Researcher: How does an antibody grip a site where greasy helical side chains lie among charged lysines and arginines? The target is the BRCT domain of the Pescadillo homolog from Leishmania major.

Target sequence: KVRELFRGLTFFISREVPAKHFALVINACGGRVATDYVPSNITHVVVDRPALPPGMKKHDQLEYVQPQYIFDCLNARLVLPVTGYRI

Starting antibody Fv: VH: QVQLVQSGAEVKKPGASVKVSCKASGYDIEEEQLNWMRQAPGQGLEWMGWIVQAFELITYADKFQGRVTFTLDTSISTAYMELSRLRSDDTAVYYCARNDYDDDEYQEIIKIWGQGTLVTVSS VL: DVVMTQSPLSLPVTLGQPASISCRSSQSLLHTDGKNYLHWYLQKPGQSPQLLIYLASNRFSGVPDRFSGSGSGTDFTLKISRVEAEDVGVYYCMQSLHWPLTFGQGTKLEIK

In silico complex, binder last:
């Protein structure tokens, strides 16, 4: 079910990403969007840069992905492997 | 300024269908989440589902699955809710309502409601 | 479906006095993001519902500060510090964490 596609997933959207449409899709598909970068509260970080933003410490338990990952998952109706979308 | 203006009251017989329109101004209707609710006379609110046309996301509450269809005509910024096989207990005021994106909270909150459309189903 | 239970269902109040409305959900509305997905609406006589409080405690733009929301998990409260004539109507809580979205039965506030 598309409405449960991102169930259990919580995304932090980096400030350079135009968040409105990504947040809308994430919420409509059963995911959630975090307002703060708190690694224990999130599963994925959406970054539209080749490197993490200044001051954002990388944590091994989080997936750092390009914004395209979200729409490709929606189009496939499946949570795709993150390989190929990783920062 | 965002506004939602709904079609006028309708009287229908059991077994018929009704199509309620909801015309949007002040935003792009296909890129925002639009909810449909109803309220039977003297009763509370009931959520029927939502649509986000731009991403082909449509959700119907289980109670209405198979009887309700949400569509948009983007050329005239108008959403439609069609309810088929009407029964007398479908008599209600039907509302469209728009979520709005909260930049500070990243949440979609139902904020703007149409004026309502009374549908009366009488035998 | 998540059942939202409001109390009281009828609330007669003297002008200028406080009012309190309770909403209880059959499942927790606290998401792992730390937010409670519980919202309050007012439907004035003859009007569409209007948003008052979102995410349990945030006042919507233009809502007077005499309205406040509190609570977490399954128990939530809407308070009006001093009831005014324009506050008459039916108050609904609504949850948006669980599918389908569900409303409480409503609390009718009247001036006695």
């Amino acid at each position: 079910k598309v409405r449960e596609l991102f169930r259990g997933l919580t995304f932090f959207i980096s400030r350079e990403v135009p968040a409105k449409h990504f947040a809308l899709v994430i919420n409509a598909c059963g995911g959630r969007v975090a307002t703060d970068y708190v690694p224990s509260n999130i599963t994925h970080v959406v970054v539209d840069r080749p490197a993490l933003p200044p001051g954002m410490k990388k944590h091994d338990q989080l997936e750092y992905v390009q914004p395209q990952y979200i729409f490709d998952c929606l189009n496939a109706r499946l949570v795709l492997p993150v390989t190929g979308y990783r920062i | 300024q965002v506004q939602l203006v709904q079609s006028g009251a309708e009287v229908k017989k059991p077994g018929a269908s009704v199509k309620v329109s909801c015309k949007a101004s002040g935003y792009d209707i296909e890129e925002e989440q639009l909810n449909w609710m109803r309220q039977a006379p003297g009763q509370g609110l009931e959520w029927m589902g939502w649509i986000v046309q731009a991403f082909e996301l449509i959700t119907y509450a289980d109670k209405f699955q198979g009887r309700v269809t949400f569509t948009l005509d983007t050329s005239i910024s108008t959403a439609y809710m069609e309810l088929s096989r009407l029964r007398s207990d479908d008599t209600a005021v039907y509302y469209c309502a728009r979520n709005d994106y909260d930049d500070d909270e990243y949440q979609e909150i139902i904020k703007i409601w149409g004026q309502g459309t009374l549908v009366t189903v009488s035998s | 479906d998540v059942v939202m239970t409001q109390s009281p269902l009828s609330l007669p109040v003297t002008l200028g006095q406080p009012a309190s409305i309770s909403c209880r959900s059959s499942q927790s509305l606290l998401h792992t993001d730390g937010k409670n997905y519980l919202h309050w609406y007012l439907q004035k006589p003859g009007q569409s519902p209007q948003l008052l409080i979102y995410l349990a405690s945030n006042r919507f733009s233009g809502v007077p500060d005499r309205f406040s929301g509190s609570g977490s998990g399954t128990d939530f409260t809407l308070k009006i510090s001093r009831v005014e004539a324009e506050d008459v109507g039916v108050y609904y809580c609504m949850q948006s964490l669980h599918w389908p979205l569900t409303f409480g039965q409503g609390t009718k506030l009247e001036i006695k």

Modeller: It has to cover nonpolar surface while leaving polar groups with water or suitable partners. All structures and outcomes here are computed, and none is measured. Numbering is sequential along each chain, not an antibody scheme. Binder residues are marked heavy or light, and the rest are the target's.

Researcher: What comes of W to F at light position 99, in CDR-L3?

Modeller: Computed binding goes up sharply, and this variant becomes the baseline. Both rings rest against target R3, so the smaller one may simply fit better. Elsewhere, heavy E31 and heavy D102 gain contacts with target K20, while heavy Y106 loses those with N27 and V33.

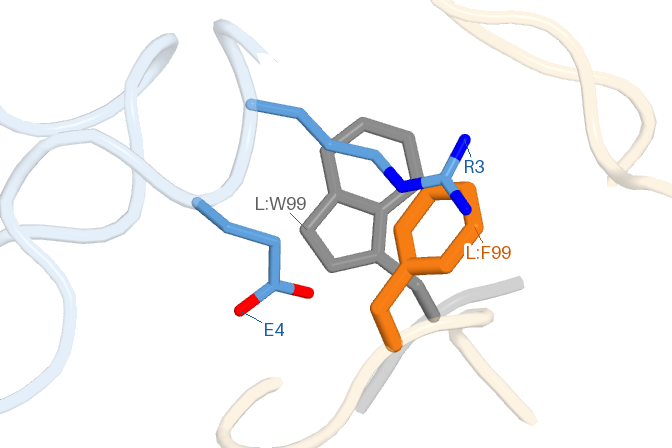
W to F at light position 99, with the old side chain gray, the new one orange, and target R3 and E4 blue. Throughout, dashed lines are the polar contacts of just the one model drawn; only those that persist from model to model count as bonds in the text.

Researcher: And F to L at heavy position 55, in CDR-H2?

Modeller: That is predicted to bind far more weakly, so phenylalanine stays. Its ring lies across target H21, L24, V25 and F71. The leucine variant cannot be placed reliably, but a smaller side chain plausibly covers too little of this largely hydrophobic patch.

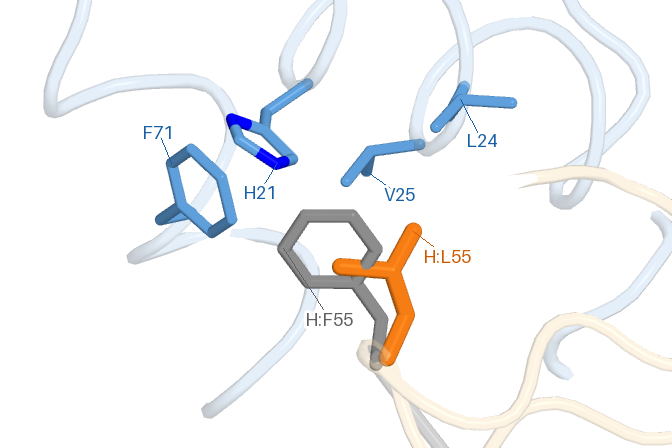
F to L at heavy position 55, beside target H21, L24, V25 and F71.

Researcher: What about V to L at heavy position 52, with D to Q at heavy position 104?

Modeller: The pair is superior by the score, and both enter the baseline. In CDR-H2, leucine meets target L24 as valine does. In CDR-H3, glutamine grazes T35, whereas aspartate has no lasting contact. Heavy F55 also reaches L74 and heavy Y106 regains N27 and V33, though heavy E31 loses its hydrogen bonds. Fuller hydrophobic packing may help, but neither replacement can be credited alone.

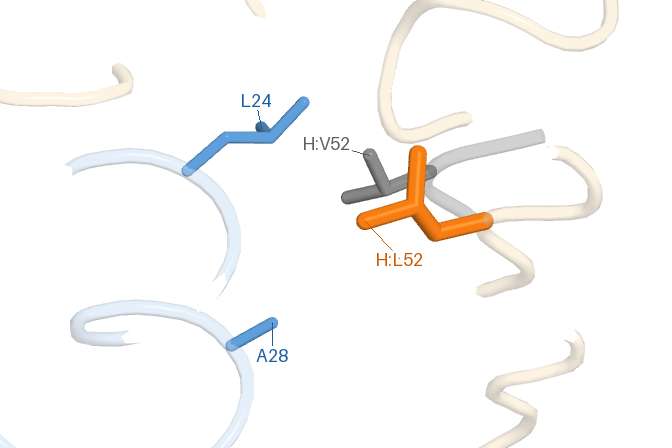
V to L at heavy position 52, near target L24 and A28.

Researcher: Suppose a step combines Y to F at heavy position 101 with F to Y at light position 99.

Modeller: Computed binding goes down steeply, and neither is kept. One hydroxyl leaves CDR-H3 and another joins CDR-L3, yet the heavy ring still meets target K20 and A23, and the light ring R3. New polar contacts form elsewhere with R3 and R32, while light S96 loses its backbone hydrogen bond to R32. This step alone cannot divide the blame.

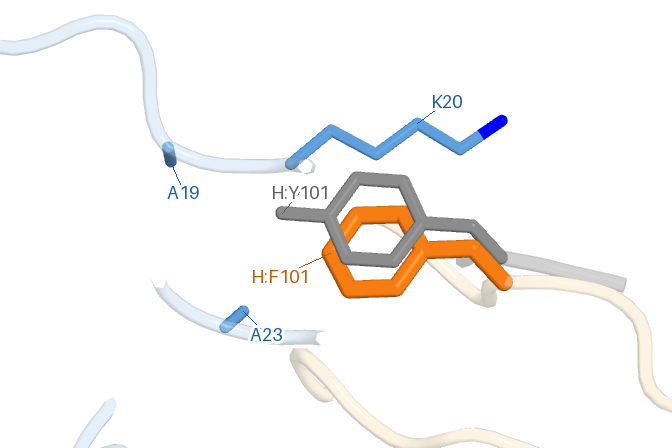
Y to F at heavy position 101, with target A19, K20 and A23.

Researcher: How do D to Y at light position 33 and S to Y at light position 96 fare together?

Modeller: The variant is predicted to bind much worse, so the baseline stands. Light D33, in CDR-L1, sits against target A34, and light S96, in CDR-L3, makes that backbone bond to R32. With the tyrosines, no dependable binding arrangement emerges. Crowding by either bulky ring is a possible cause.

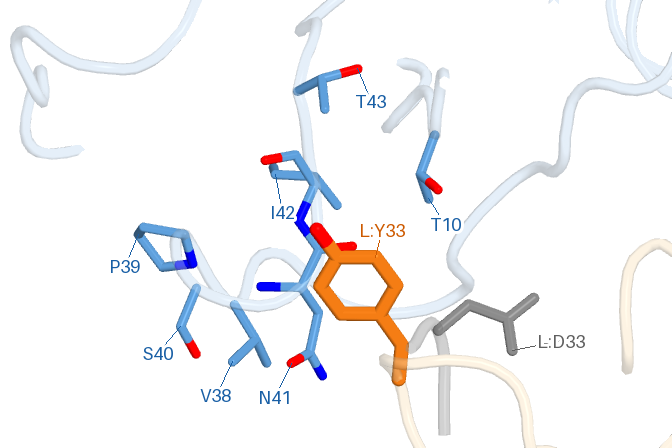
D to Y at light position 33, overlaid on the baseline pose near target T10 and V38 through T43.

Researcher: What does F to Y at light position 99 do by itself?

Modeller: It is inferior by the score and is dropped. The ring still touches target R3, but light S96 again loses its bond to R32, so the hydroxyl may nudge the loop. The loss is milder than in the paired step, suggesting that phenylalanine at heavy position 101 carries its own cost there.

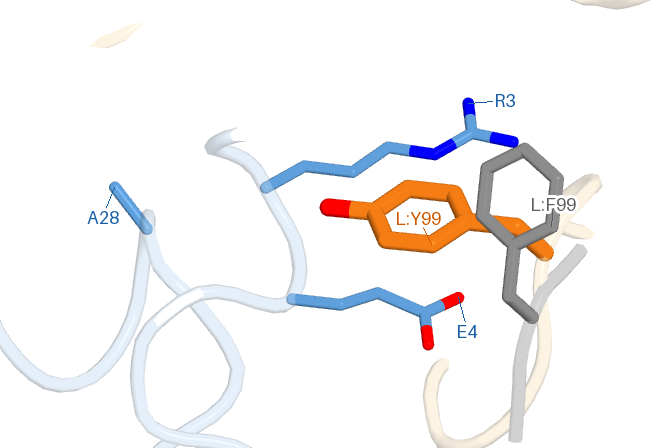
F to Y at light position 99, beside target R3, E4 and A28.

Researcher: And Y to W at heavy position 101?

Modeller: Predicted binding is weaker, and tyrosine remains. Tryptophan keeps the contacts with target K20 and A23, but heavy Y106 loses touch with A19. The larger ring may disturb its neighbour in CDR-H3.

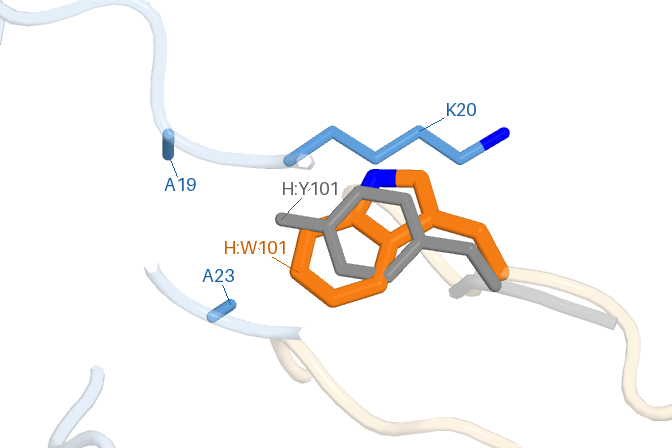
Y to W at heavy position 101, near target A19, K20 and A23.

Researcher: What about Y to L at that same heavy position?

Modeller: By the score it is far inferior, so the baseline holds. Leucine also reaches target K20 and A23, while heavy Y106 loses T35 and heavy E108 gains N27. Merely touching these residues seems insufficient. Tyrosine's flat ring and polar tip may best suit the long, charged lysine.

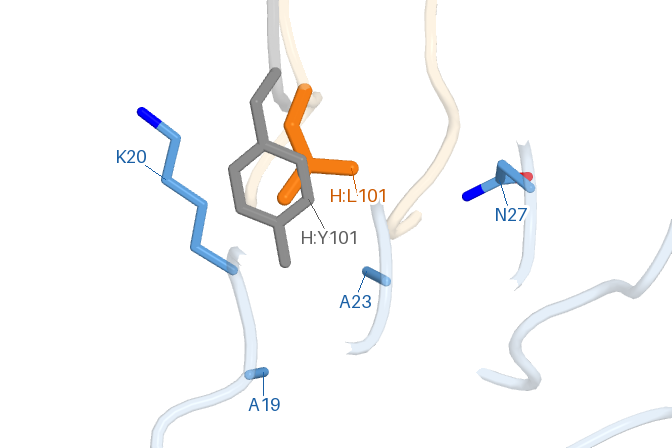
Y to L at heavy position 101, with target A19, K20, A23 and N27.

Researcher: What happens with F to R at light position 99?

Modeller: Computed binding goes down a long way, and phenylalanine is retained. Arginine trades the ring's contact with target R3 for hydrogen bonds to the backbone of R3 and A28, plus a salt bridge with E4. These presumably fail to repay the lost packing and the cost of stripping water from a charge.

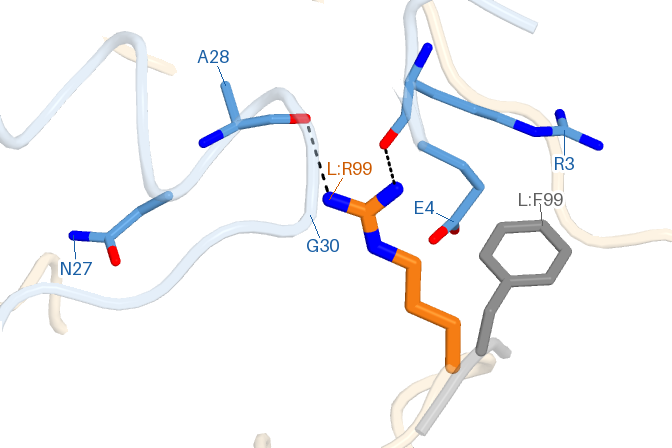
F to R at light position 99, among target R3, E4, N27, A28 and G30.

Researcher: And L to G at heavy position 52?

Modeller: This variant is predicted to bind far worse and is set aside. Leucine leans on target L24, whereas the glycine variant has no trustworthy placement. Removing the side chain probably leaves a gap and may loosen CDR-H2.

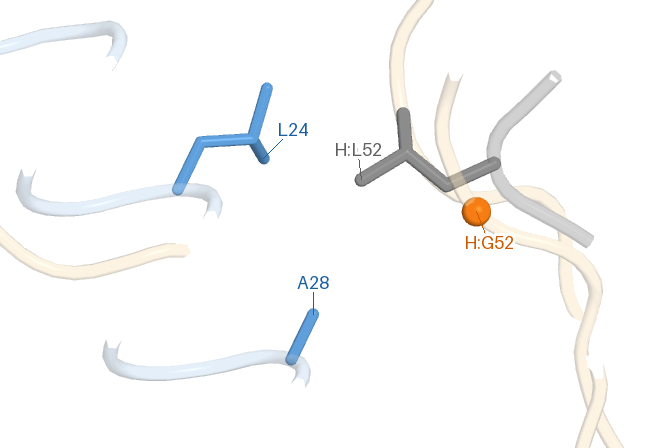
L to G at heavy position 52, overlaid on the baseline pose beside target L24 and A28.

Researcher: How about F to T at heavy position 55?

Modeller: It is much inferior by the score, leaving the baseline unchanged. The ring now covers target L24, V25, F71 and L74, and with threonine the binding geometry is uncertain. Since leucine also falls short, the patch appears to need a broad nonpolar surface.

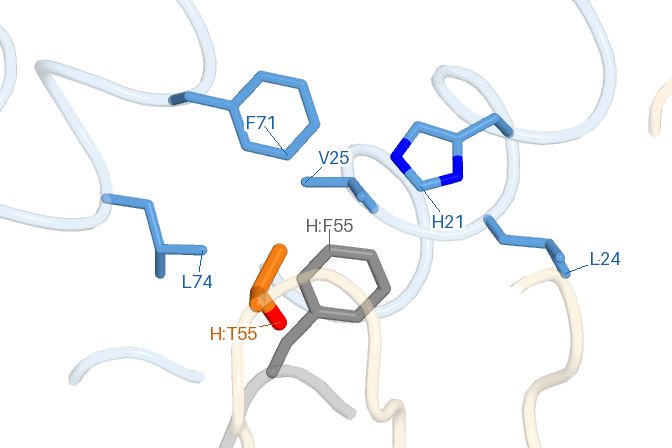
F to T at heavy position 55, with target H21, L24, V25, F71 and L74.

Researcher: What follows from Q to I at heavy position 107, in CDR-H3?

Modeller: The design is predicted to bind more tightly and becomes the baseline. Glutamine only brushes target N27, R32 and V33, and isoleucine just skims N27, so direct contact explains little. However, heavy E105 and light K35 both gain hydrogen bonds to target T35. The branched side chain may settle the loop in a way that helps nearby residues.

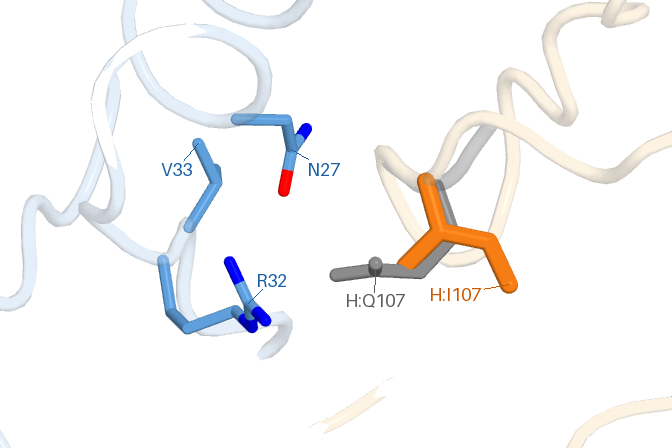
Q to I at heavy position 107, near target N27, R32 and V33.

Researcher: And K to T at light position 35, in CDR-L1?

Modeller: Computed binding goes down, so lysine stays. It hydrogen-bonds to target T35 and the backbone of V33, while threonine, probably too short, holds no consistent contact. Heavy E105 also loses its bond to target T35, and gains elsewhere, including a salt bridge from heavy D62 to R3, do not compensate.

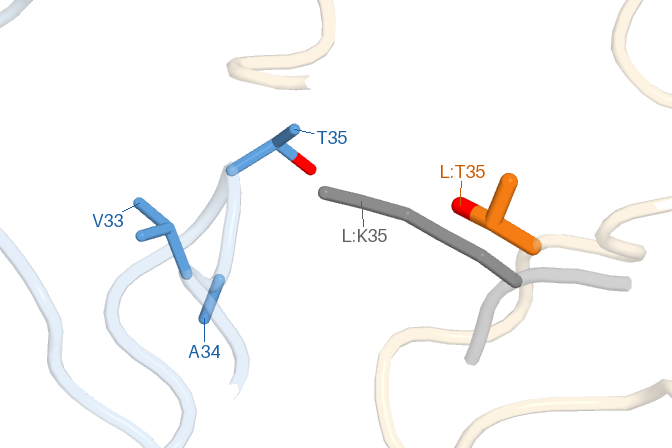
K to T at light position 35, beside target V33, A34 and T35.

Researcher: What of T to F at light position 32 with Y to R at light position 37, both in CDR-L1?

Modeller: Predicted binding is far weaker, and neither carries forward. Phenylalanine contacts target R32 in place of threonine's backbone bond to N41. The new arginine loses tyrosine's contact with R32 and finds no stable partner. Hydrogen bonds from heavy E105 to target T35 and light K35 to V33 also disappear. Charge repulsion near R32 may contribute, though the replacements are not separated.

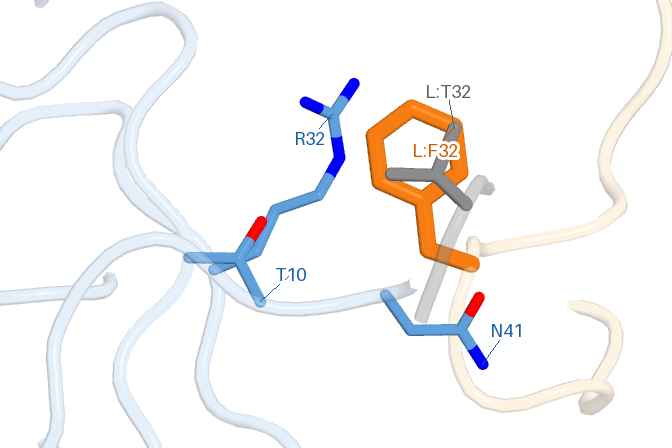
T to F at light position 32, with target T10, R32 and N41.

Researcher: And L to I at heavy position 52, with H to F at light position 31?

Modeller: That combination is predicted to bind much worse and is not adopted. Isoleucine still meets target L24, and phenylalanine, in CDR-L1, meets R32 as histidine does. CDR-H2 gains contacts with H21, C29 and R77, but heavy E105 and light K35 lose their bonds to target T35. That loss may matter, although it cannot be assigned to either replacement.

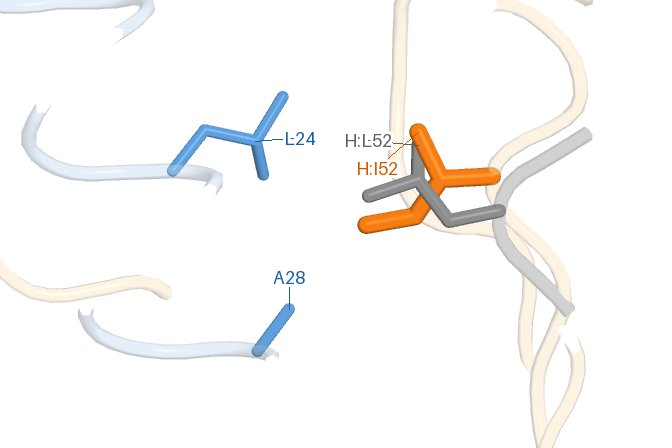
L to I at heavy position 52, near target L24 and A28.

Researcher: Which design ranks highest overall?

Modeller: The one with W to F at light position 99, V to L at heavy position 52, D to Q at heavy position 104 and Q to I at heavy position 107. It is far superior to the start by the score, and its interface is confidently predicted.

Its sequence: VH: QVQLVQSGAEVKKPGASVKVSCKASGYDIEEEQLNWMRQAPGQGLEWMGWILQAFELITYADKFQGRVTFTLDTSISTAYMELSRLRSDDTAVYYCARNDYDDQEYIEIIKIWGQGTLVTVSS VL: DVVMTQSPLSLPVTLGQPASISCRSSQSLLHTDGKNYLHWYLQKPGQSPQLLIYLASNRFSGVPDRFSGSGSGTDFTLKISRVEAEDVGVYYCMQSLHFPLTFGQGTKLEIK

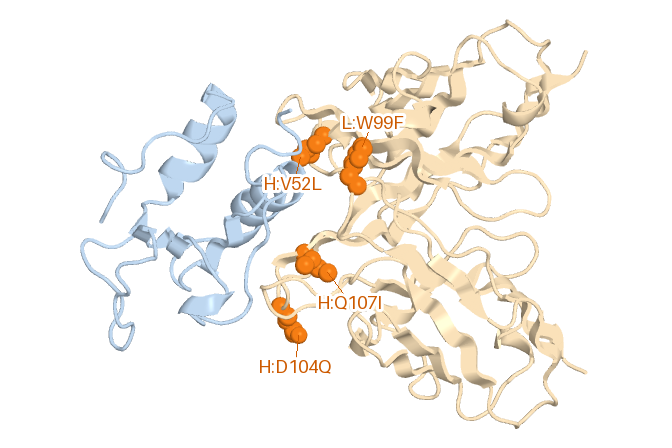
The whole final complex, with the target pale blue, the binder pale orange and side chains differing from the start as orange spheres.

Researcher: So what does this target want from a binder?

Modeller: The predictions favor a hydrophobic CDR-H2 against the target's helices, with heavy W50 on A28, heavy L52 on L24, heavy F55 over V25, F71 and L74, and heavy L57 beside V2 and L74. They favor rings against the basic residues: heavy Y101 at K20, light F99 at R3, and light H31 and light Y37 at R32. Heavy Y106 spans A19, V33 and T35. Among the polar contacts, heavy E32 pairs with K20, while the long side chains of heavy E105 and light K35 reach target T35 when heavy position 107 is isoleucine.

They disfavor shrinking heavy position 55 or light position 35, glycine at heavy position 52, tryptophan or leucine at heavy position 101, and a larger or more polar side chain at light position 99. Fit appears to matter more here than simply adding hydrogen bonds or salt bridges.